Designing a minibinder for a peptidase C39 domain-containing protein

Target, a peptidase C39 domain-containing protein: MIIDLPGGRQTFDFDCGATALQLVMAYYGIEVRSDELYSKLLINSDGTPIRNMISVAEKYGFDVIEKYDAGIDKIKHFIDTSHPVIVLVQAWAEKYMTLKEWHEDYDDGHYVIVVGYHENIIVFEDPSSFRKTWLTEEEFLIRWHDKDPETDKIINHFALILKGKEPEPAHKLMEHME

Starting binder: GKEILKQKMNRVVEALRRNASPAEMQAAHRELLAAFREIGPDLLSFEEVDTSSLSAAQRRFARQALVFNKRRAAQ

Modelled complex:
Amino acid sequence: MIIDLPGGRQTFDFDCGATALQLVMAYYGIEVRSDELYSKLLINSDGTPIRNMISVAEKYGFDVIEKYDAGIDKIKHFIDTSHPVIVLVQAWAEKYMTLKEWHEDYDDGHYVIVVGYHENIIVFEDPSSFRKTWLTEEEFLIRWHDKDPETDKIINHFALILKGKEPEPAHKLMEHME
Amino acid sequence: GKEILKQKMNRVVEALRRNASPAEMQAAHRELLAAFREIGPDLLSFEEVDTSSLSAAQRRFARQALVFNKRRAAQ
Repeated sequence: MIIDLPGGRQTFDFDCGATALQLVMAYYGIEVRSDELYSKLLINSDGTPIRNMISVAEKYGFDVIEKYDAGIDKIKHFIDTSHPVIVLVQAWAEKYMTLKEWHEDYDDGHYVIVVGYHENIIVFEDPSSFRKTWLTEEEFLIRWHDKDPETDKIINHFALILKGKEPEPAHKLMEHME
Repeated sequence: GKEILKQKMNRVVEALRRNASPAEMQAAHRELLAAFREIGPDLLSFEEVDTSSLSAAQRRFARQALVFNKRRAAQ
């Protein structure tokens, strides 16, 4: 199954976290303009801290689940219950990367949203792409980490889930053009 | 060539450093993309870009900006 998020792409190099949050909130029927969201997240060239994403989601009435060292089975459980999952991965490096190089890379952190899985494939909505992207489970597990650039703290198998609201029914994703 | 690409990339770096307006950031990106399309995206690598003025977070975004514009130019 693929969870159907509203479409959206990041505007700036540093706003993939804001874009990911906007799409997930819209899936639950909370529509926020990008400029308002950027203001509330205090977006600038230093990016989108996890704490700001949580705080803003809570202000919009979500229950937020913040997980570290998560297992892929936990991700699949959330997808099976129609909860998209925001994760931090290494992606879109300047050069071709071997799996070993991806495992050792902490310079290419990127927020993406897990929206589905099929067999050994994990499917994402990706703020840096015009298309959904995918990784094998092995690739995902190898690339599922980041480092906080301010503190150098390692962020391993991070997952962020918004709960407490029901997703919009598919027929409400269309409206009459007034 | 390469000097022009470095010059255009340095404007992106400076825009990140100053936390420049969306309009100024967009202009820097447009000029870099145009330069990559005219000159060739493979002539500049990130290691050749001076990012010493940037925070660690800003440096990561400069890298992403370079990759993104190379990708667009190759399309």

All structures and binding outcomes here are computational estimates, and none has been measured.

Problem: Binder H29, in helix 2, hydrogen-bonds to target D13, and binder A56, in helix 3, rests against target P149. Is the design with H29->Y and A56->L predicted to be affinity-enhancing, affinity-reducing or neutral?

Solution: Neutral, so the starting design remains the running best. The variant cannot be placed reliably on the target, which leaves the contacts of both larger side chains unknown.

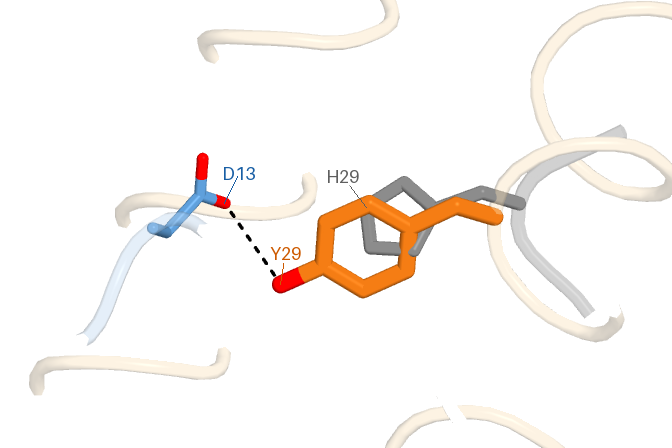
H29->Y beside target D13, with the old side chain gray, the new one orange and target residues blue, as in all the close-ups. Here and below, any dashes link polar atoms that lie close in one sampled model; only those that persist from model to model count as bonds in the text.

Problem: Binder R63, in helix 3, lies against target D107 and forms a salt bridge with D108. Is R63->L a predicted gain-of-affinity change?

Solution: No, predicted affinity is about the same, and the change is not kept. Leucine only grazes target E94, D107 and D108, while binder Q64 gains contact with target H110. The salt bridge seems dispensable here.

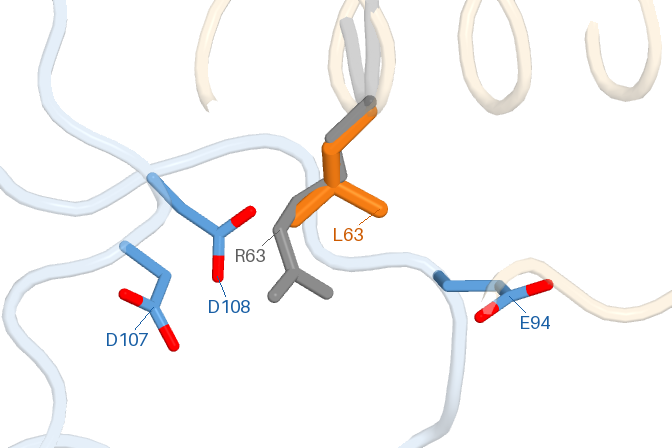
R63->L with target E94, D107 and D108.

Problem: Binder K70, further along helix 3, forms a salt bridge with target E94. Where does K70->M stand relative to the running best in predicted binding?

Solution: Level with it, so lysine stays. Methionine makes no lasting contact with the target. Exposed charge pairs often contribute little because water competes for both partners, which may be the case here.

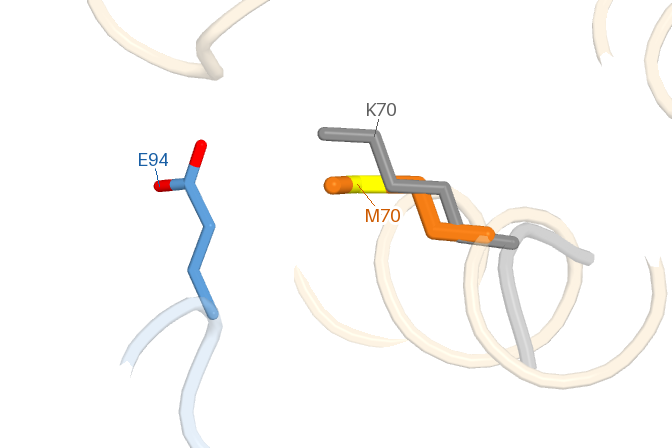
K70->M with target E94.

Problem: In helix 3, binder A57 touches target D46 and P149. Binder R60 forms a salt bridge with target D146, hydrogen-bonds to the K147 backbone and touches P149. What is the predicted effect of A57->L with R60->A?

Solution: Negative, and the pair is dropped. No dependable binding arrangement emerges. Alanine cannot replace arginine's polar bonds, a plausible cause, though the bulkier leucine may also matter.

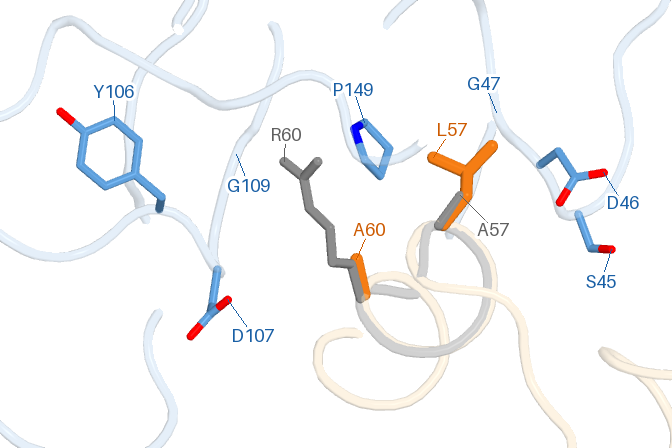
A57->L and R60->A overlaid on the earlier pose, near target D46, Y106, D107 and P149.

Problem: Binder loop residue L44 brushes target E94. Binder R71, in helix 3, lies against target W92 and hydrogen-bonds to the S128 backbone, close to the like-charged R9. Where does the design with L44->E and R71->E land in predicted binding?

Solution: Below the running best, so neither change is kept. Its placement is uncertain. Glutamate might suit target R9, but it cannot donate arginine's hydrogen bond, and binder E44 could repel target E94.

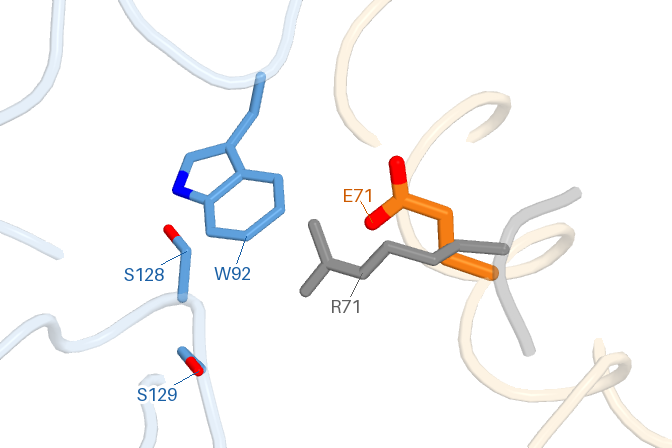
R71->E with target W92, S128 and S129.

Problem: The backbone of binder loop residue F46 hydrogen-bonds to target E94, and binder R60 holds target D146 and K147. If we introduce F46->L and R60->V, does predicted binding go down?

Solution: Yes, it drops, and we discard the pair. The model finds no convincing pose. Leucine retains the backbone groups, whereas valine loses arginine's charge and reach, so position 60 is the likelier cause.

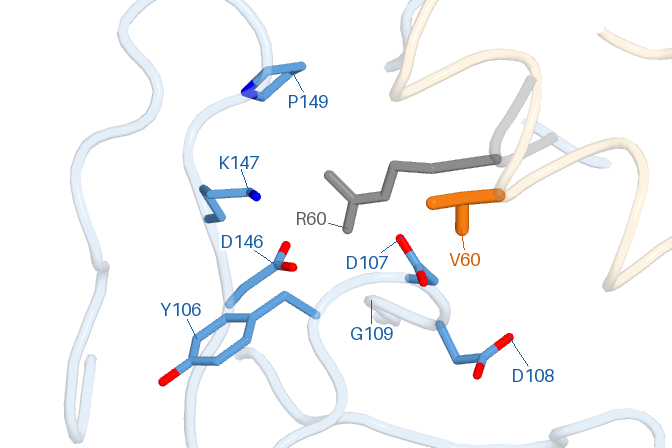
R60->V near target D146, K147 and P149.

Problem: Binder P22, in helix 2, rests on target F12. Would you class P22->Y as likely to enhance affinity, reduce it or leave it alone?

Solution: It is predicted to enhance affinity and becomes the running best. The binder shifts, and tyrosine settles against target F14, S34, D35 and Y38. Binder M25 and H29 now touch target F14, and binder F61 reaches target I43. Binder L16 and N19 lose their hydrogen bonds to target S45, and binder H29 loses its bond to target D13. A ring with a polar tip probably suits this mixed aromatic and polar patch well enough to outweigh those losses.

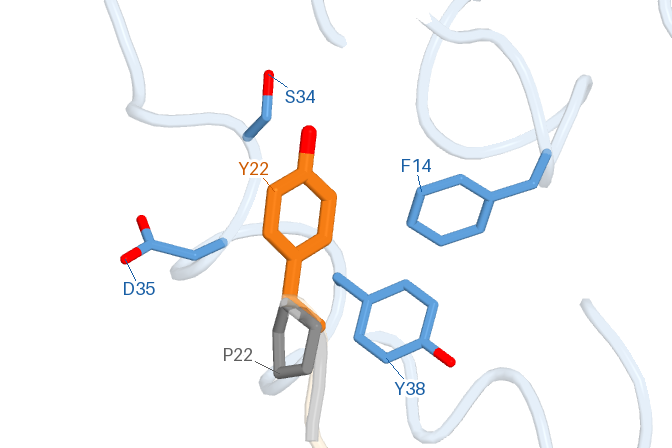
P22->Y with target F14, S34, D35 and Y38, the old binder overlaid on the new pose.

Problem: Binder loop residue S45 grazes target E94. Binder R60 now bonds to the backbones of target Y106 and K147 while pairing with D146. Do S45->A and R60->F give a predicted gain in affinity?

Solution: No, predicted affinity falls sharply, and the running best stands. The variant has no reliable pose. Phenylalanine offers bulk without charge or hydrogen-bond donors, which likely matters more than trimming the serine.

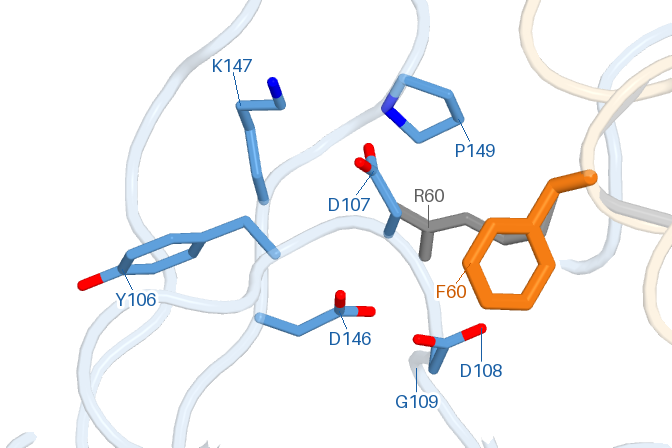
R60->F overlaid on the earlier pose, near target Y106, D146 and K147.

Problem: In helix 3, binder A57 touches target P149 and makes a backbone hydrogen bond with E150, while binder V67 lies against target W92 and E94. Where do A57->S and V67->L leave predicted binding?

Solution: Ahead of the running best, so both are carried forward. Serine keeps the backbone bond and adds its own hydrogen bond to target E150. Leucine sits against target A93 and E94, and binder Q75 loses contact with target F130. Either the added bond or leucine's longer reach could explain the gain.

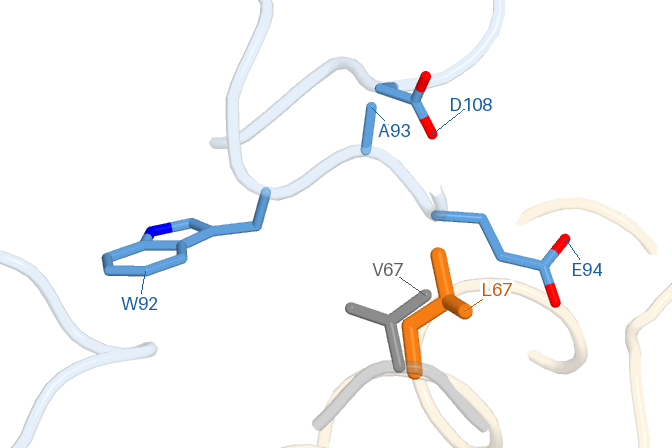
V67->L with target W92, A93, E94 and D108.

Problem: Binder Y22 sits against target F14, S34, D35 and Y38, while binder F61, in helix 3, skims target F14 and D15. What is the predicted effect of Y22->W with F61->I?

Solution: Strongly negative, so both are rejected. Tryptophan touches target F12 and Y38 but misses F14, S34 and D35. Isoleucine meets target F14, D46 and G47, and binder N19 and R60 regain contacts with target S45 and P149, respectively. The larger ring may fit the tyrosine's site poorly, though isoleucine could share the blame.

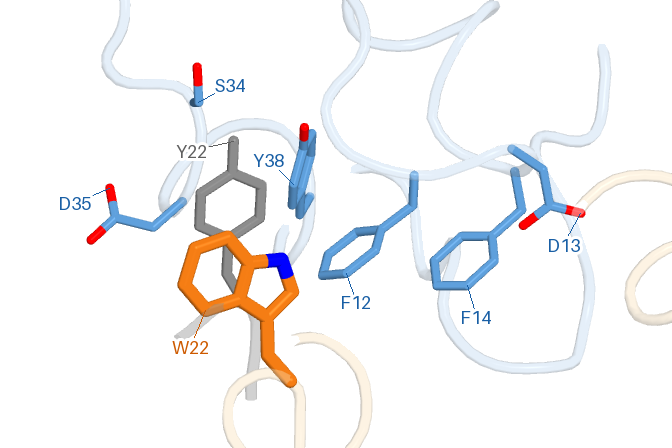
Y22->W with target F12, F14, S34, D35 and Y38.

Problem: Binder Y22 occupies the patch around target F14 and Y38, and binder S57 hydrogen-bonds to target E150. Where does the design with Y22->L and S57->N land in predicted binding?

Solution: Far below the running best, and it is set aside. With no trustworthy pose, we cannot tell whether losing the ring or lengthening the polar side chain costs more.

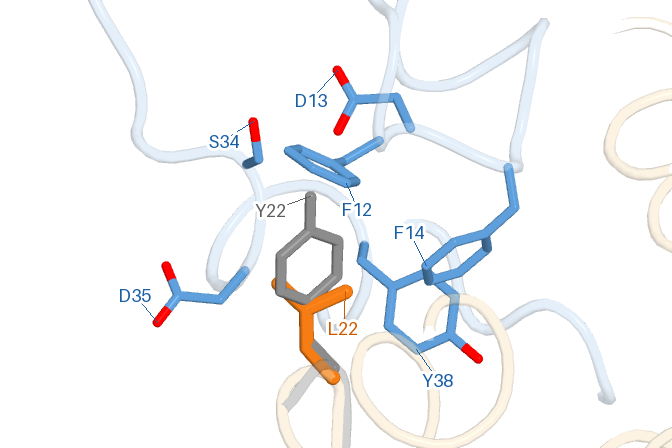
Y22->L overlaid on the earlier pose, near target F14, S34, D35 and Y38.

Problem: Binder L16, in helix 1, now has no consistent target contact, while binder Y22 touches target F14, S34, D35 and Y38. If we introduce L16->I and Y22->L, does predicted binding go down?

Solution: Yes, it drops, and neither is kept. Isoleucine reaches target S45, and binder R60 and F61 gain contact with target P149 and F14, respectively. Binder L22 keeps target F14, D35 and Y38 but misses S34, suggesting that leucine fills the site less fully.

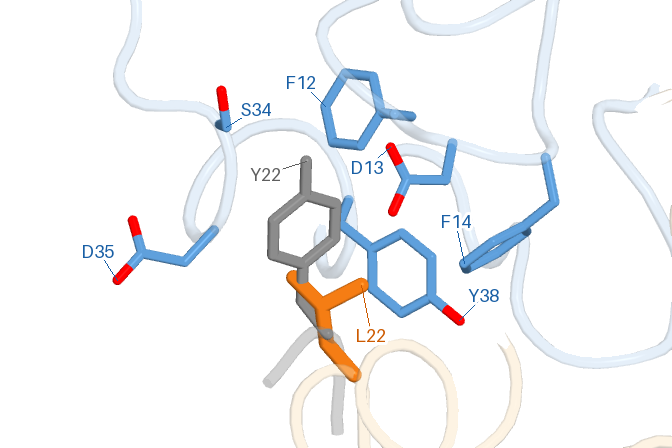
Y22->L with target F14, S34, D35 and Y38.

Problem: In helix 2, binder Y22 and M25 both lean on target F14, with Y22 also reaching S34, D35 and Y38. Are Y22->L and M25->I together predicted to be affinity-enhancing, affinity-reducing or neutral?

Solution: Strongly affinity-reducing, so we keep the running best. The pose moves: both new residues touch target F14, but leucine otherwise retains only Y38. Binder L16 and N19 pick up target S45, binder H29 meets target D13, and binder R60 loses its bond to target Y106. The missing tyrosine is again a likely factor.

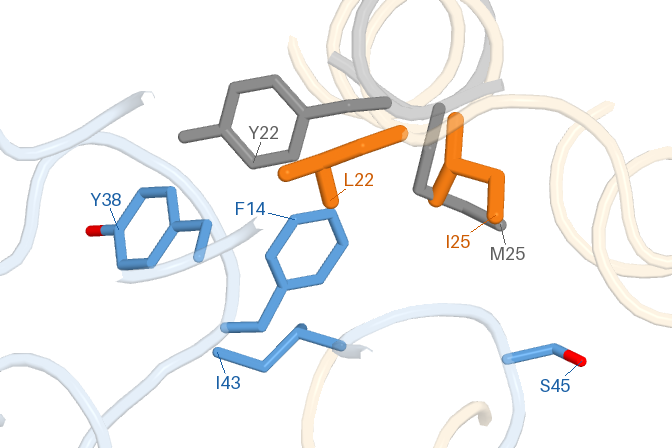
Y22->L and M25->I with target F14, Y38, I43 and S45, the old binder overlaid on the new pose.

Problem: Binder F68, in helix 3, rests against target T11 and S128. Is F68->D a predicted gain-of-affinity change?

Solution: No, predicted affinity is essentially unchanged, and phenylalanine stays. Aspartate makes only glancing contact with target S128, so the ring's packing appears to contribute little.

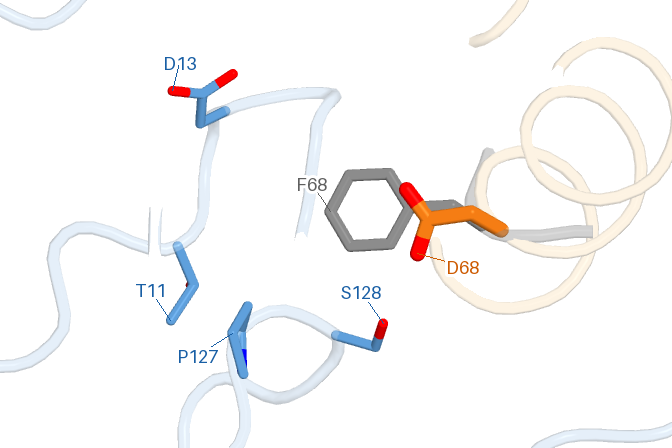
F68->D with target T11, D13, P127 and S128.

Problem: Binder R60 pairs with target D146 and bonds to the Y106 and K147 backbones, while binder R63 pairs with target D108. Where do R60->E and R63->E leave predicted binding?

Solution: Far behind the running best, and both are discarded. No reliable complex is modelled. The glutamates would face target aspartates, probably turning attraction into repulsion.

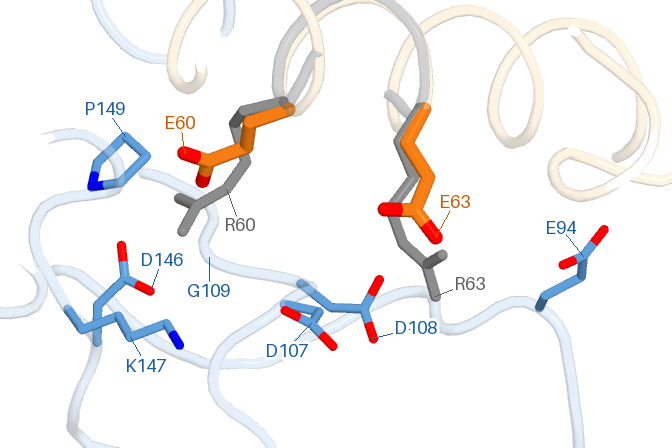
R60->E and R63->E overlaid on the earlier pose, near target D107, D108, D146 and K147.

Problem: Binder Y22 lies against target F14, S34, D35 and Y38, and binder Q26, a helical turn away, brushes F14. What is the predicted effect of Y22->P with Q26->D?

Solution: Strongly negative, so the pair is dropped. The binder shifts, proline returns to target F12, and aspartate finds no steady partner. Binder L16 and N19 recover their bonds to target S45, but binder M25 and H29 leave target F14, and binder F68 leaves target S128. This resembles the starting arrangement, suggesting that tyrosine supports the newer pose, though the aspartate may contribute to the loss.

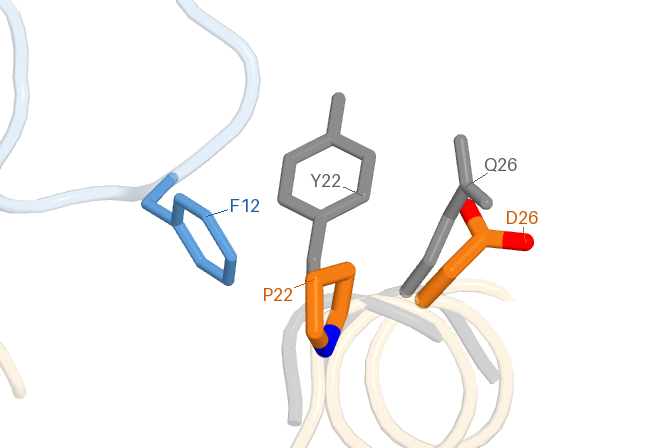
Y22->P and Q26->D with target F12, the old binder overlaid on the new pose.

Problem: Binder F61 skims target F14 and D15, and binder F68 touches target T11 and S128. Where does the design with F61->L and F68->Y land in predicted binding?

Solution: On par with the running best, which stays. Leucine meets target I43 and G47, tyrosine meets target D13 and S128, and binder Q75 regains target F130. These contacts appear to be an even trade.

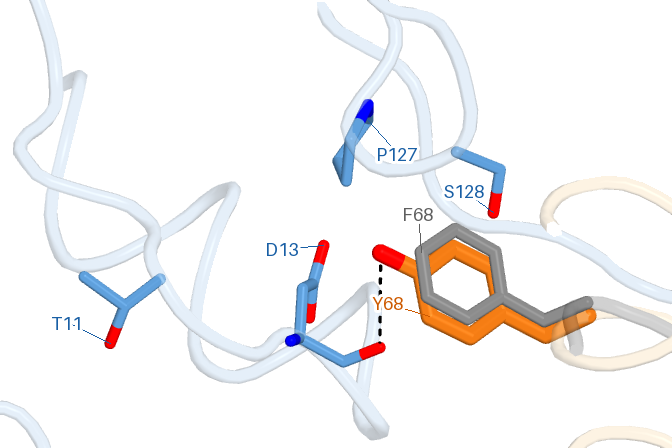
F68->Y with target T11, D13, P127 and S128.

Problem: In the binder's loop, S45 grazes target E94, and the F46 backbone hydrogen-bonds to that same residue. If we introduce S45->Y and F46->W, does predicted binding go down?

Solution: No, it goes up, and both changes are kept. Tyrosine lies against target E94, and tryptophan preserves the backbone bond. The added packing may help, or the larger rings may steady the loop, but neither change is tested alone.

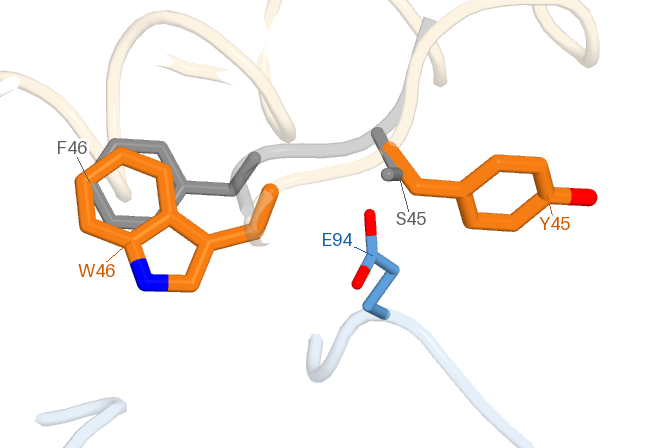
F46->W and S45->Y with target E94.

The best design overall carries P22->Y, S45->Y, F46->W, A57->S and V67->L. Its modelled interface is confident, and it is predicted to bind far better than the starting design.

Final binder: GKEILKQKMNRVVEALRRNASYAEMQAAHRELLAAFREIGPDLLYWEEVDTSSLSASQRRFARQALLFNKRRAAQ

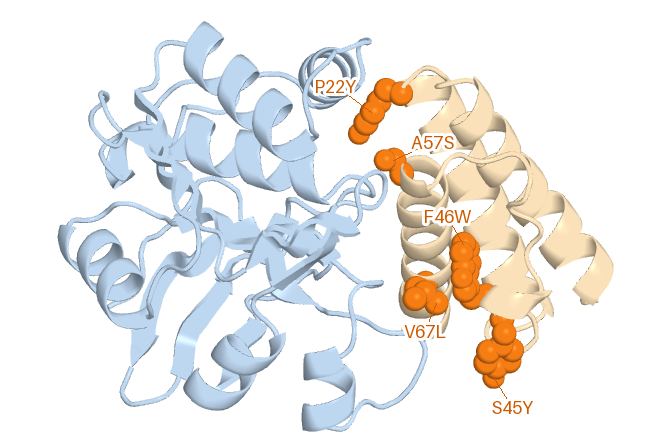
The whole final complex, with the target pale blue, the binder pale orange and side chains that differ from the start as orange spheres.

The predictions favor tyrosine at binder position 22, the only change shown to help on its own. In the final model it lies against target D13, F14, S34, D35 and Y38 and hydrogen-bonds to D13, while binder M25 and H29 flank target F14. They also favor arginine at binder position 60, pairing with target D146 and bonding to the K147 backbone. Every design replacing either residue fares worse, although each also carries a second change.

Around target A93 and E94, the predictions favor aromatic residues at binder positions 45 and 46 and leucine at 67, with a small hydrogen-bonding serine at 57 for target E150. These gains come in pairs, so individual credit is uncertain. Binder R71, against target W92 and the S128 backbone, also seems worth retaining, whereas binder positions 63, 68 and 70 each tolerate a very different side chain.

The predictions argue against leucine, tryptophan or proline at binder position 22, nonpolar residues at 60, and acidic side chains facing target D108, D146 or E94.